# Mutating an antibody Fv against UbiX

The starting design is an antibody Fv, a VH and a VL domain, modelled against the bacterial flavin prenyltransferase UbiX. All structures and binding effects described here come from computer prediction, not from experiments.

Target: MRDTTVSSKRILVGVTGASGAPYAVAFLRRQLGDVYLALSNWGRMVMREETGLQEDDLRPLVQKVFSDKDLANPFSSGSNTFDAMVIIPCSLTTMAKIASGIGDTLITRSAMVALKERRRLVLVVREAPWPTNAFENAARLSRDGVIVIPASPPFYHSPETLDELVEQFVDKVVGALGFEPHKKWREDVL

Starting design: VH: QVQLVQSGAEVKKPGASVKVSCKASGYTYTDVYNHWVRQAPGQGLEWMGWITTENGRTNYAQKFQGRVTMTRDTSISTAYMELSRLRSDDTAVYYCARDSPDARTVVGGALDYWGQGTLVTVSS VL: DIQMTQSPSSLSASVGDRVTITCRASQSFIFMVNWYQQKPGKAPKLLIYATSNLVSGVPSRFSGSGSGTDFTLTISSLQPEDFATYYCQQNRISRSTFGQGTKVEIK

Predicted starting complex, target first:
Amino acid sequence: MRDTTVSSKRILVGVTGASGAPYAVAFLRRQLGDVYLALSNWGRMVMREETGLQEDDLRPLVQKVFSDKDLANPFSSGSNTFDAMVIIPCSLTTMAKIASGIGDTLITRSAMVALKERRRLVLVVREAPWPTNAFENAARLSRDGVIVIPASPPFYHSPETLDELVEQFVDKVVGALGFEPHKKWREDVL
Amino acid sequence: QVQLVQSGAEVKKPGASVKVSCKASGYTYTDVYNHWVRQAPGQGLEWMGWITTENGRTNYAQKFQGRVTMTRDTSISTAYMELSRLRSDDTAVYYCARDSPDARTVVGGALDYWGQGTLVTVSS
Amino acid sequence: DIQMTQSPSSLSASVGDRVTITCRASQSFIFMVNWYQQKPGKAPKLLIYATSNLVSGVPSRFSGSGSGTDFTLTISSLQPEDFATYYCQQNRISRSTFGQGTKVEIK
Repeated sequence: MRDTTVSSKRILVGVTGASGAPYAVAFLRRQLGDVYLALSNWGRMVMREETGLQEDDLRPLVQKVFSDKDLANPFSSGSNTFDAMVIIPCSLTTMAKIASGIGDTLITRSAMVALKERRRLVLVVREAPWPTNAFENAARLSRDGVIVIPASPPFYHSPETLDELVEQFVDKVVGALGFEPHKKWREDVL
Repeated sequence: QVQLVQSGAEVKKPGASVKVSCKASGYTYTDVYNHWVRQAPGQGLEWMGWITTENGRTNYAQKFQGRVTMTRDTSISTAYMELSRLRSDDTAVYYCARDSPDARTVVGGALDYWGQGTLVTVSS
Repeated sequence: DIQMTQSPSSLSASVGDRVTITCRASQSFIFMVNWYQQKPGKAPKLLIYATSNLVSGVPSRFSGSGSGTDFTLTISSLQPEDFATYYCQQNRISRSTFGQGTKVEIK
């Protein structure tokens, strides 16, 4: 039976082939809600390259891992509900497909379900530079209520290591999904 | 200051179960991983698994899958480890330990605070 | 599972000696290793995290280094209170593995 309390929110996490796999790992480790993971093939390759982790390393952190090719998946239809979705990292191709209504994978199909059902959708987009159509796609999705976050981590929390930089950026993603971040900048002076 | 206080020593017969508690104080109990590690007499450290305090998700070492159950009660900041179908080779000191939020890396972390240990003796 | 092999299993050294303990991972994608000290009858104590970061309050004679599959713990000038067993650990998100331990005895 599904628990509908805040602590049991169903979160669908999509991992695509953009650089930034460490952001995905750090997010998954926060253990916020009942997390389900969809990995694209390119996402698996980037995950291995950037973190050394394979799907089996991620499996204990989530309720289930789905293939991005699994279009028979319960989440692809909307009849089985997830409460929020985050794509981290999100490629420009994935964002473009969502903006254009192309749902040819579990990740893009589920994102389109989130749009039509007006569920929270967060895209953590990593690319530099951006072509014009990427800005246009982001603007369109933003008007539709999608939270589009460039993977542009801040330095004002004075990170001393790469790991601290990643964790501090993921705090922004956690906040965008409606959870309280682990640590807030300068909260000790309020 | 961070402190992990475990329940007292237990003597059990083969086939029984044991449940060890670990009460945390001095930090926010949510948003951490609690690990259980045991040490048989004269032996090294053996990782048993972890439980997340946030949502109660568990991950068990394959050796203990099917025999170990880890739970927690956030209202009293306490983690539990239950080991069933005890055998004489389960005689060990059982430790709880905190996965440090301050020593966290993207792919791992370190166990910065440990409980005092709980001796479980399994004898006929 | 990832295996962590420590060397040596035990050693004897004099006060003031430089002591080096090694830890080798069975797989090349291990990034970080932690080091613990355990004295008889006591819980382990974290000394070094993420390969080289010294825990606050740990004497500066302790240091860690390494990369890939090979990691070391060094005690630059052994003191009488350093008699203990030392463990390396990999603690990747999915699972954790300890080395078998290295017992350091003071001559």

Numbering runs sequentially along each chain, and binder residues are marked VH or VL.

CDR-H3 lies against the target's helices, hydrogen bonding through its backbone to target Arg29 and Asp163. CDR-H2 covers target Gln31 and Pro60 to Gln63, CDR-H1 reaches target His182, and VL meets target Thr51, Gly52, Asp57 and Leu61.

## VH Arg57Lys

Problem: Does VH Arg57Lys loosen the binder's hold on the target?

Solution: Yes, the predicted hold is reduced. Arginine hydrogen bonds to the target's Gln63 and Val62 backbone, whereas lysine only rests against target Pro60 and Leu61. Keeping the charge is apparently no substitute for the branched guanidinium group. The starting design stays.

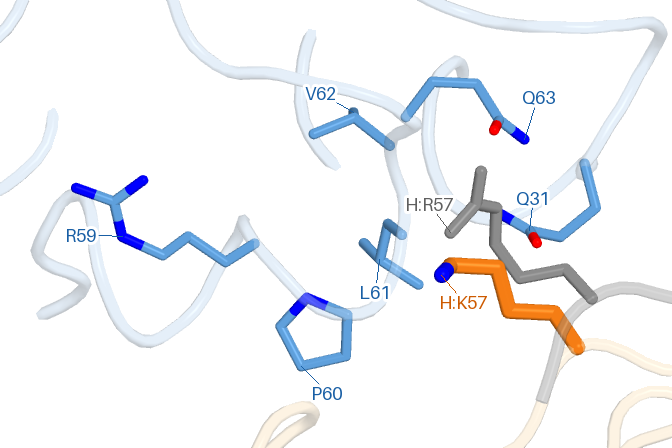
VH Arg57Lys beside target Pro60 to Gln63, with the old side chain gray, the new one orange and target residues blue. Dashes in these pictures mark polar contacts in a single prediction; only those that persist from model to model count as bonds in the text.

## VH Ala103Thr

Problem: Does the VH Ala103Thr mutant bind better or worse than the starting design?

Solution: Better; predicted binding improves, and the mutation is carried forward. Neither side chain makes steady contact with the target. Elsewhere, VH Asp31 gains a salt bridge to target Arg30, so the benefit may be indirect, perhaps through the shape of CDR-H3.

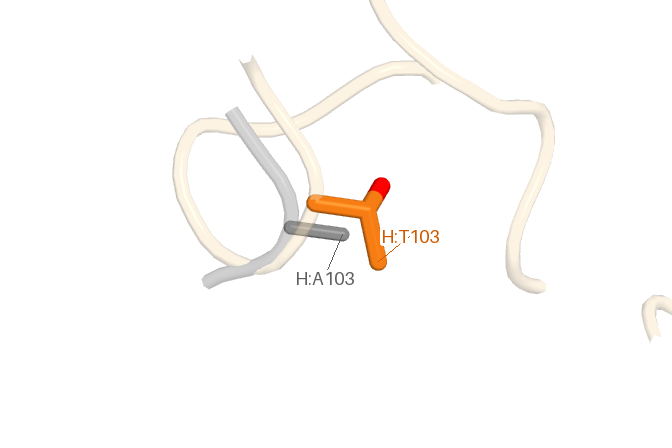
VH Ala103Thr, with no target residue near enough to draw.

## VH Val106Ile

Problem: Does VH Val106Ile strengthen or weaken the complex?

Solution: Neither, by prediction, so valine stays. Isoleucine keeps the backbone hydrogen bonds and the packing against target Pro22 and Val25, adding contact with target Asp163 and Val166. The VH Asp31 salt bridge disappears, possibly offsetting that gain.

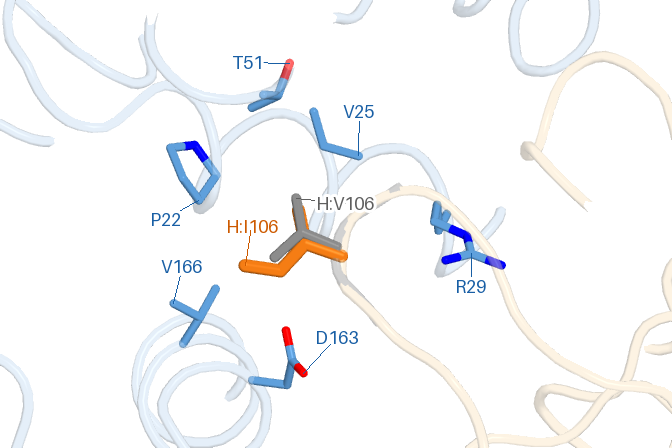
VH Val106Ile among target Pro22, Val25, Asp163 and Val166.

## VH Asp31Ala and Thr105Arg

Problem: Does this double mutant retain less affinity than the best design so far?

Solution: Yes, it is predicted to retain far less, and is dropped. Alanine loses aspartate's salt bridge to target Arg30 and hydrogen bond to target His182. Arginine keeps threonine's contacts with target Arg29 and Asp163. Losing the acid is the more visible damage, but neither mutation is tested alone.

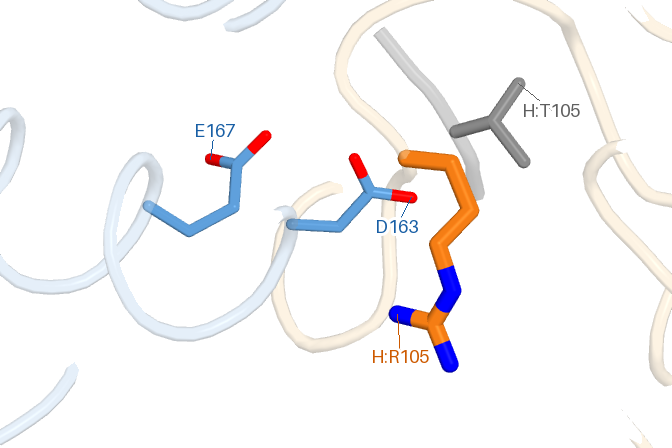
VH Thr105Arg near target Asp163 and Glu167.

## VH Asn55Lys

Problem: What happens to binding with VH Asn55Lys?

Solution: Predicted binding decreases, so asparagine stays. Its short amide hydrogen bonds to target Gln31 and the Gly33 backbone. Lysine instead reaches the target's Ser7 backbone and forms a salt bridge with target Asp34, while VH Asp31 loses its own. The new bonds seem not to repay the old ones.

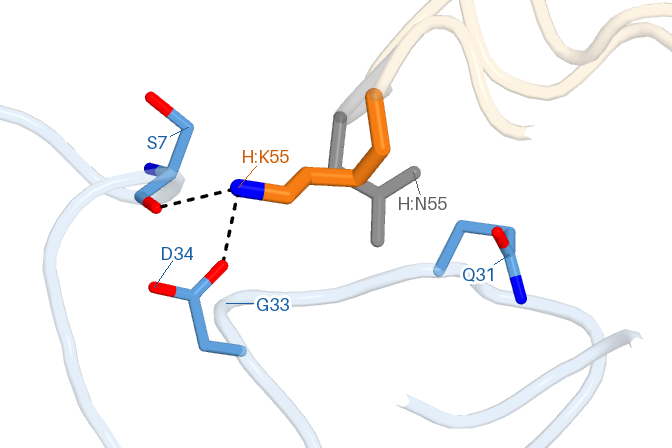
VH Asn55Lys with target Ser7, Gln31, Gly33 and Asp34.

## VH Asp99Glu and Val107Thr

Problem: Do these mutations reduce the binder's grip?

Solution: No, the modelled grip becomes firmer, and both join VH Ala103Thr in the best design so far. Aspartate only grazes target Arg29, while glutamate, one carbon longer, forms a salt bridge with it. Threonine keeps valine's contact with target Leu53 but loses target Thr51. The bridge is a plausible cause, though the two effects cannot be separated.

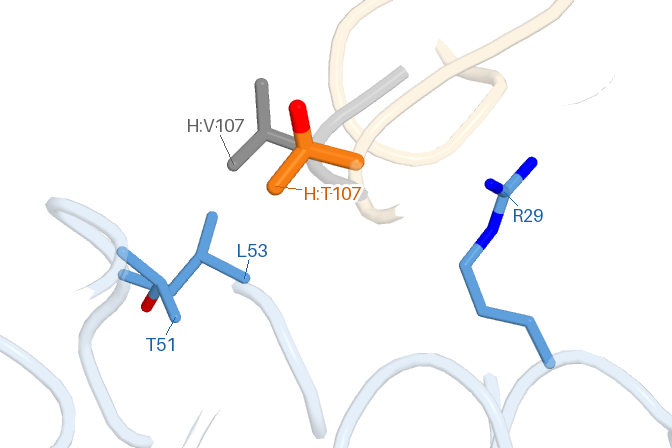
VH Val107Thr near target Arg29, Thr51 and Leu53.

## VH Gly108Ser

Problem: Is VH Gly108Ser a better or worse binder than the best design so far?

Solution: Much worse in the prediction, which finds no reliable binding arrangement. Glycine's backbone hydrogen bonds to target Arg29. A side chain may crowd that approach or disfavor the loop's backbone angles. Glycine stays.

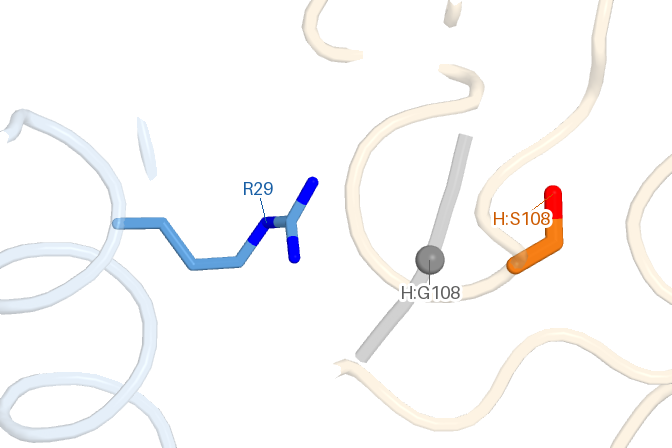
VH Gly108Ser beside target Arg29.

## VH Val106Ile and Gly108Ser

Problem: Together, do these mutations strengthen or weaken the complex?

Solution: They greatly weaken the modelled complex, and neither is kept. The binder shifts, and both positions lose their bonds to target Arg29. Isoleucine leaves the hydrophobic patch for target Glu167. Serine alone is already damaging, making it the likely cause.

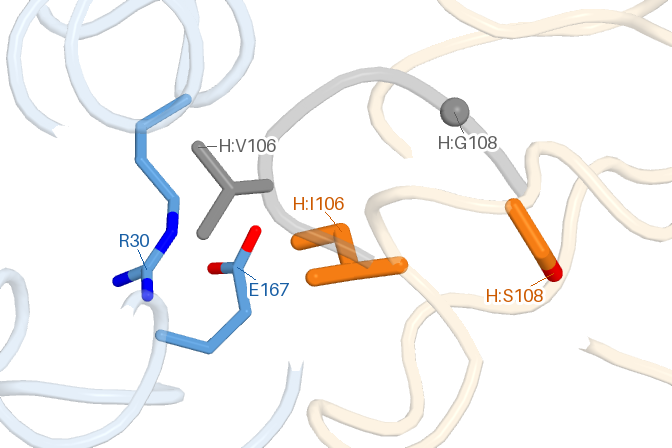
VH Val106Ile and Gly108Ser with target Arg30 and Glu167, the earlier binder superimposed on the mutant.

## VH Glu54Asn and Val106Ile

Problem: Does this mutant keep less affinity than the best design so far?

Solution: Yes, its computed affinity is lower, so it is set aside. Asparagine keeps glutamate's contact with target Leu32 and adds a hydrogen bond to the target's Arg30 backbone. Isoleucine still touches target Pro22 and Val25 but loses target Val166 and the backbone bond to target Arg29. Its neutral result came in an earlier design, so either mutation could be responsible.

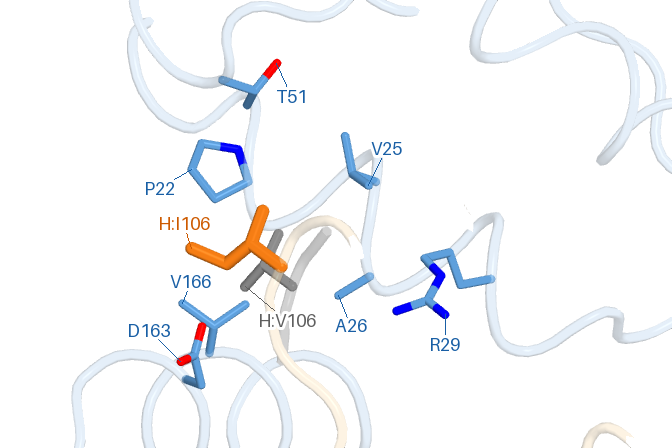
VH Val106Ile with target Pro22, Val25, Arg29, Asp163 and Val166.

## VH Gly108Ala

Problem: How does binding respond to VH Gly108Ala?

Solution: Predicted binding falls sharply, so glycine stays. The binder moves, the backbone bond to target Arg29 goes, and VH Thr107 leaves target Leu53. Since even a methyl group does this, serine's trouble is probably having a side chain at all.

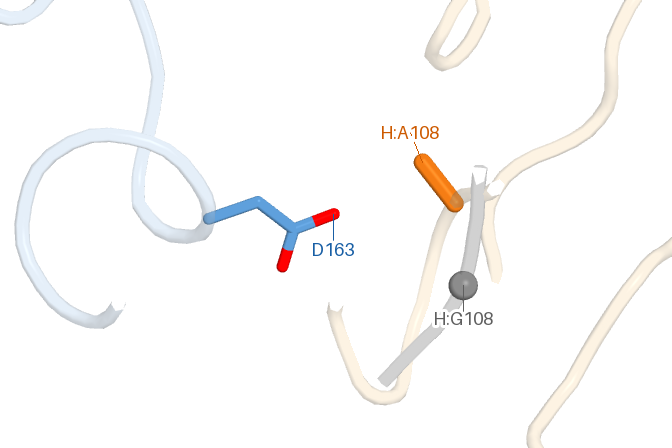
VH Gly108Ala with target Asp163, the earlier binder superimposed on the mutant.

## VH Gly109Phe and VL Ile30Asn

Problem: Does this pair lessen the binder's hold?

Solution: Yes, the predicted hold is greatly reduced, with no dependable placement, and both are dropped. Beforehand, VH Gly109 just brushes target Arg29 and VL Ile30 makes no steady contact. A bulky ring could distort CDR-H3, but the VL mutation may also contribute.

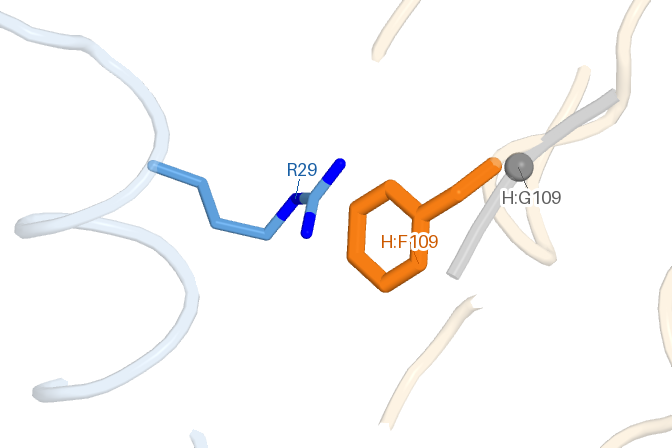
VH Gly109Phe near target Arg29.

## VH Val32Pro

Problem: Does VH Val32Pro bind better or worse than the best design so far?

Solution: Worse; predicted binding drops, and valine stays. Valine has no steady target contact, and proline only skims target Arg29 to Gln31. The binder shifts and VH Asp31 stops packing against target His182, suggesting that proline's rigid backbone reshapes CDR-H1.

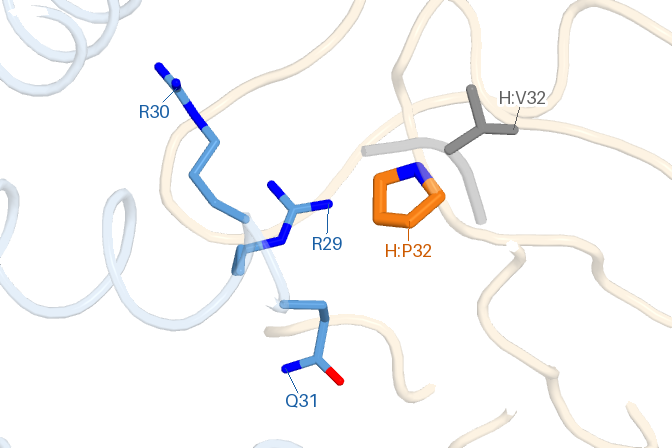
VH Val32Pro near target Arg29, Arg30 and Gln31.

## VH Glu99Pro and Thr105Asn

Problem: Is the complex stronger or weaker with these mutations?

Solution: Far weaker by prediction, with no credible bound arrangement, so neither is kept. Proline cannot make glutamate's salt bridge to target Arg29 and restricts the backbone. Asparagine replaces a threonine that touches target Asp163 and bonds through its backbone to target Arg29. Either could unsettle the loop.

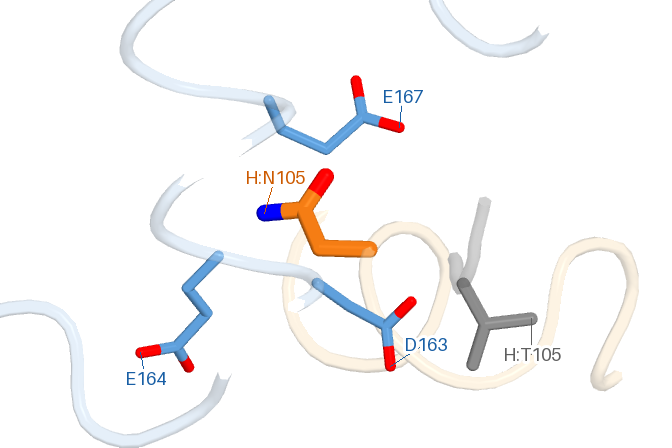
VH Thr105Asn near target Asp163, Glu164 and Glu167, the mutant superimposed on the earlier design.

## VH Tyr29Leu and Glu54Asn

Problem: Does this mutant retain less affinity than the best design so far?

Solution: Yes, it is expected to retain less, and is dropped. Leucine loses tyrosine's packing against target His182 and Lys183. Asparagine trades contact with target Leu32 for a bond to the target's Gln31 backbone, which VH Asn55 loses. The two may compete, but neither mutation is isolated.

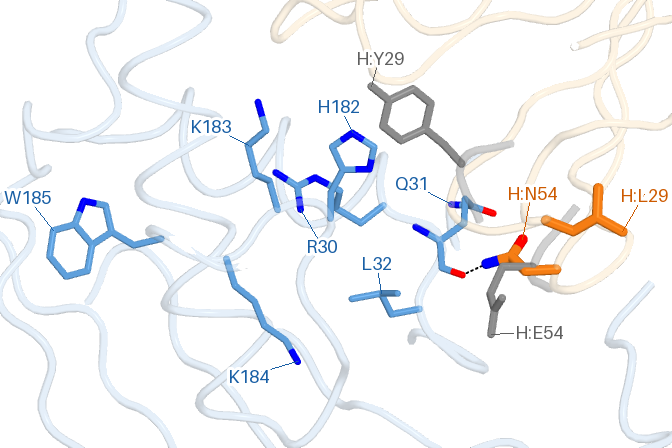
VH Tyr29Leu and Glu54Asn with target Gln31, Leu32, His182 and Lys183.

## What this target wants from a binder

The best design overall carries VH Asp99Glu, Ala103Thr and Val107Thr. It is predicted to bind better than the start, with moderate confidence in the interface.

Final design: VH: QVQLVQSGAEVKKPGASVKVSCKASGYTYTDVYNHWVRQAPGQGLEWMGWITTENGRTNYAQKFQGRVTMTRDTSISTAYMELSRLRSDDTAVYYCARESPDTRTVTGGALDYWGQGTLVTVSS VL: DIQMTQSPSSLSASVGDRVTITCRASQSFIFMVNWYQQKPGKAPKLLIYATSNLVSGVPSRFSGSGSGTDFTLTISSLQPEDFATYYCQQNRISRSTFGQGTKVEIK

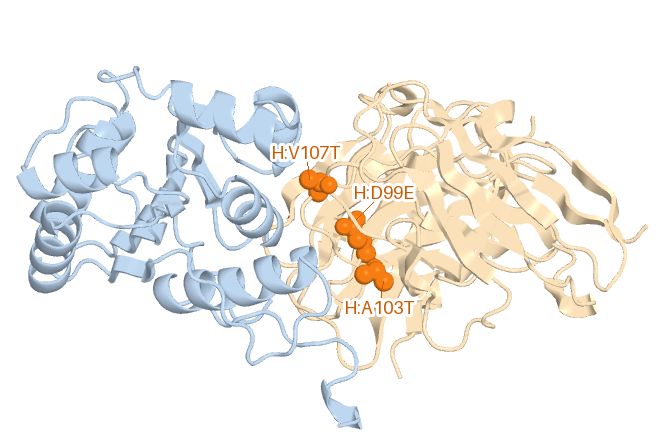
The final complex, target pale blue and binder pale orange, with changed side chains as orange spheres.

The predictions favor surrounding target Arg29 with CDR-H3 backbone hydrogen bonds and an acid long enough to reach it, as VH Glu99 does. They favor glycine at VH 108, threonine at VH 103, and valine at VH 106 against target Pro22, Val25 and Val166, where isoleucine offers no advantage.

Around that core, they favor VH Arg57 for the target's Val62 and Gln63, and the short amide of VH Asn55 for its Gln31 loop. Paired mutations less firmly support an acid at VH 31 facing target Arg30 and His182, an aromatic ring at VH 29, and keeping VH Glu54, Thr105 and Gly109.

The models disfavor even small side chains at VH 108, proline at VH 32, and lysine at VH 55 or 57, where existing hydrogen bonds appear to matter more than the contacts that replace them.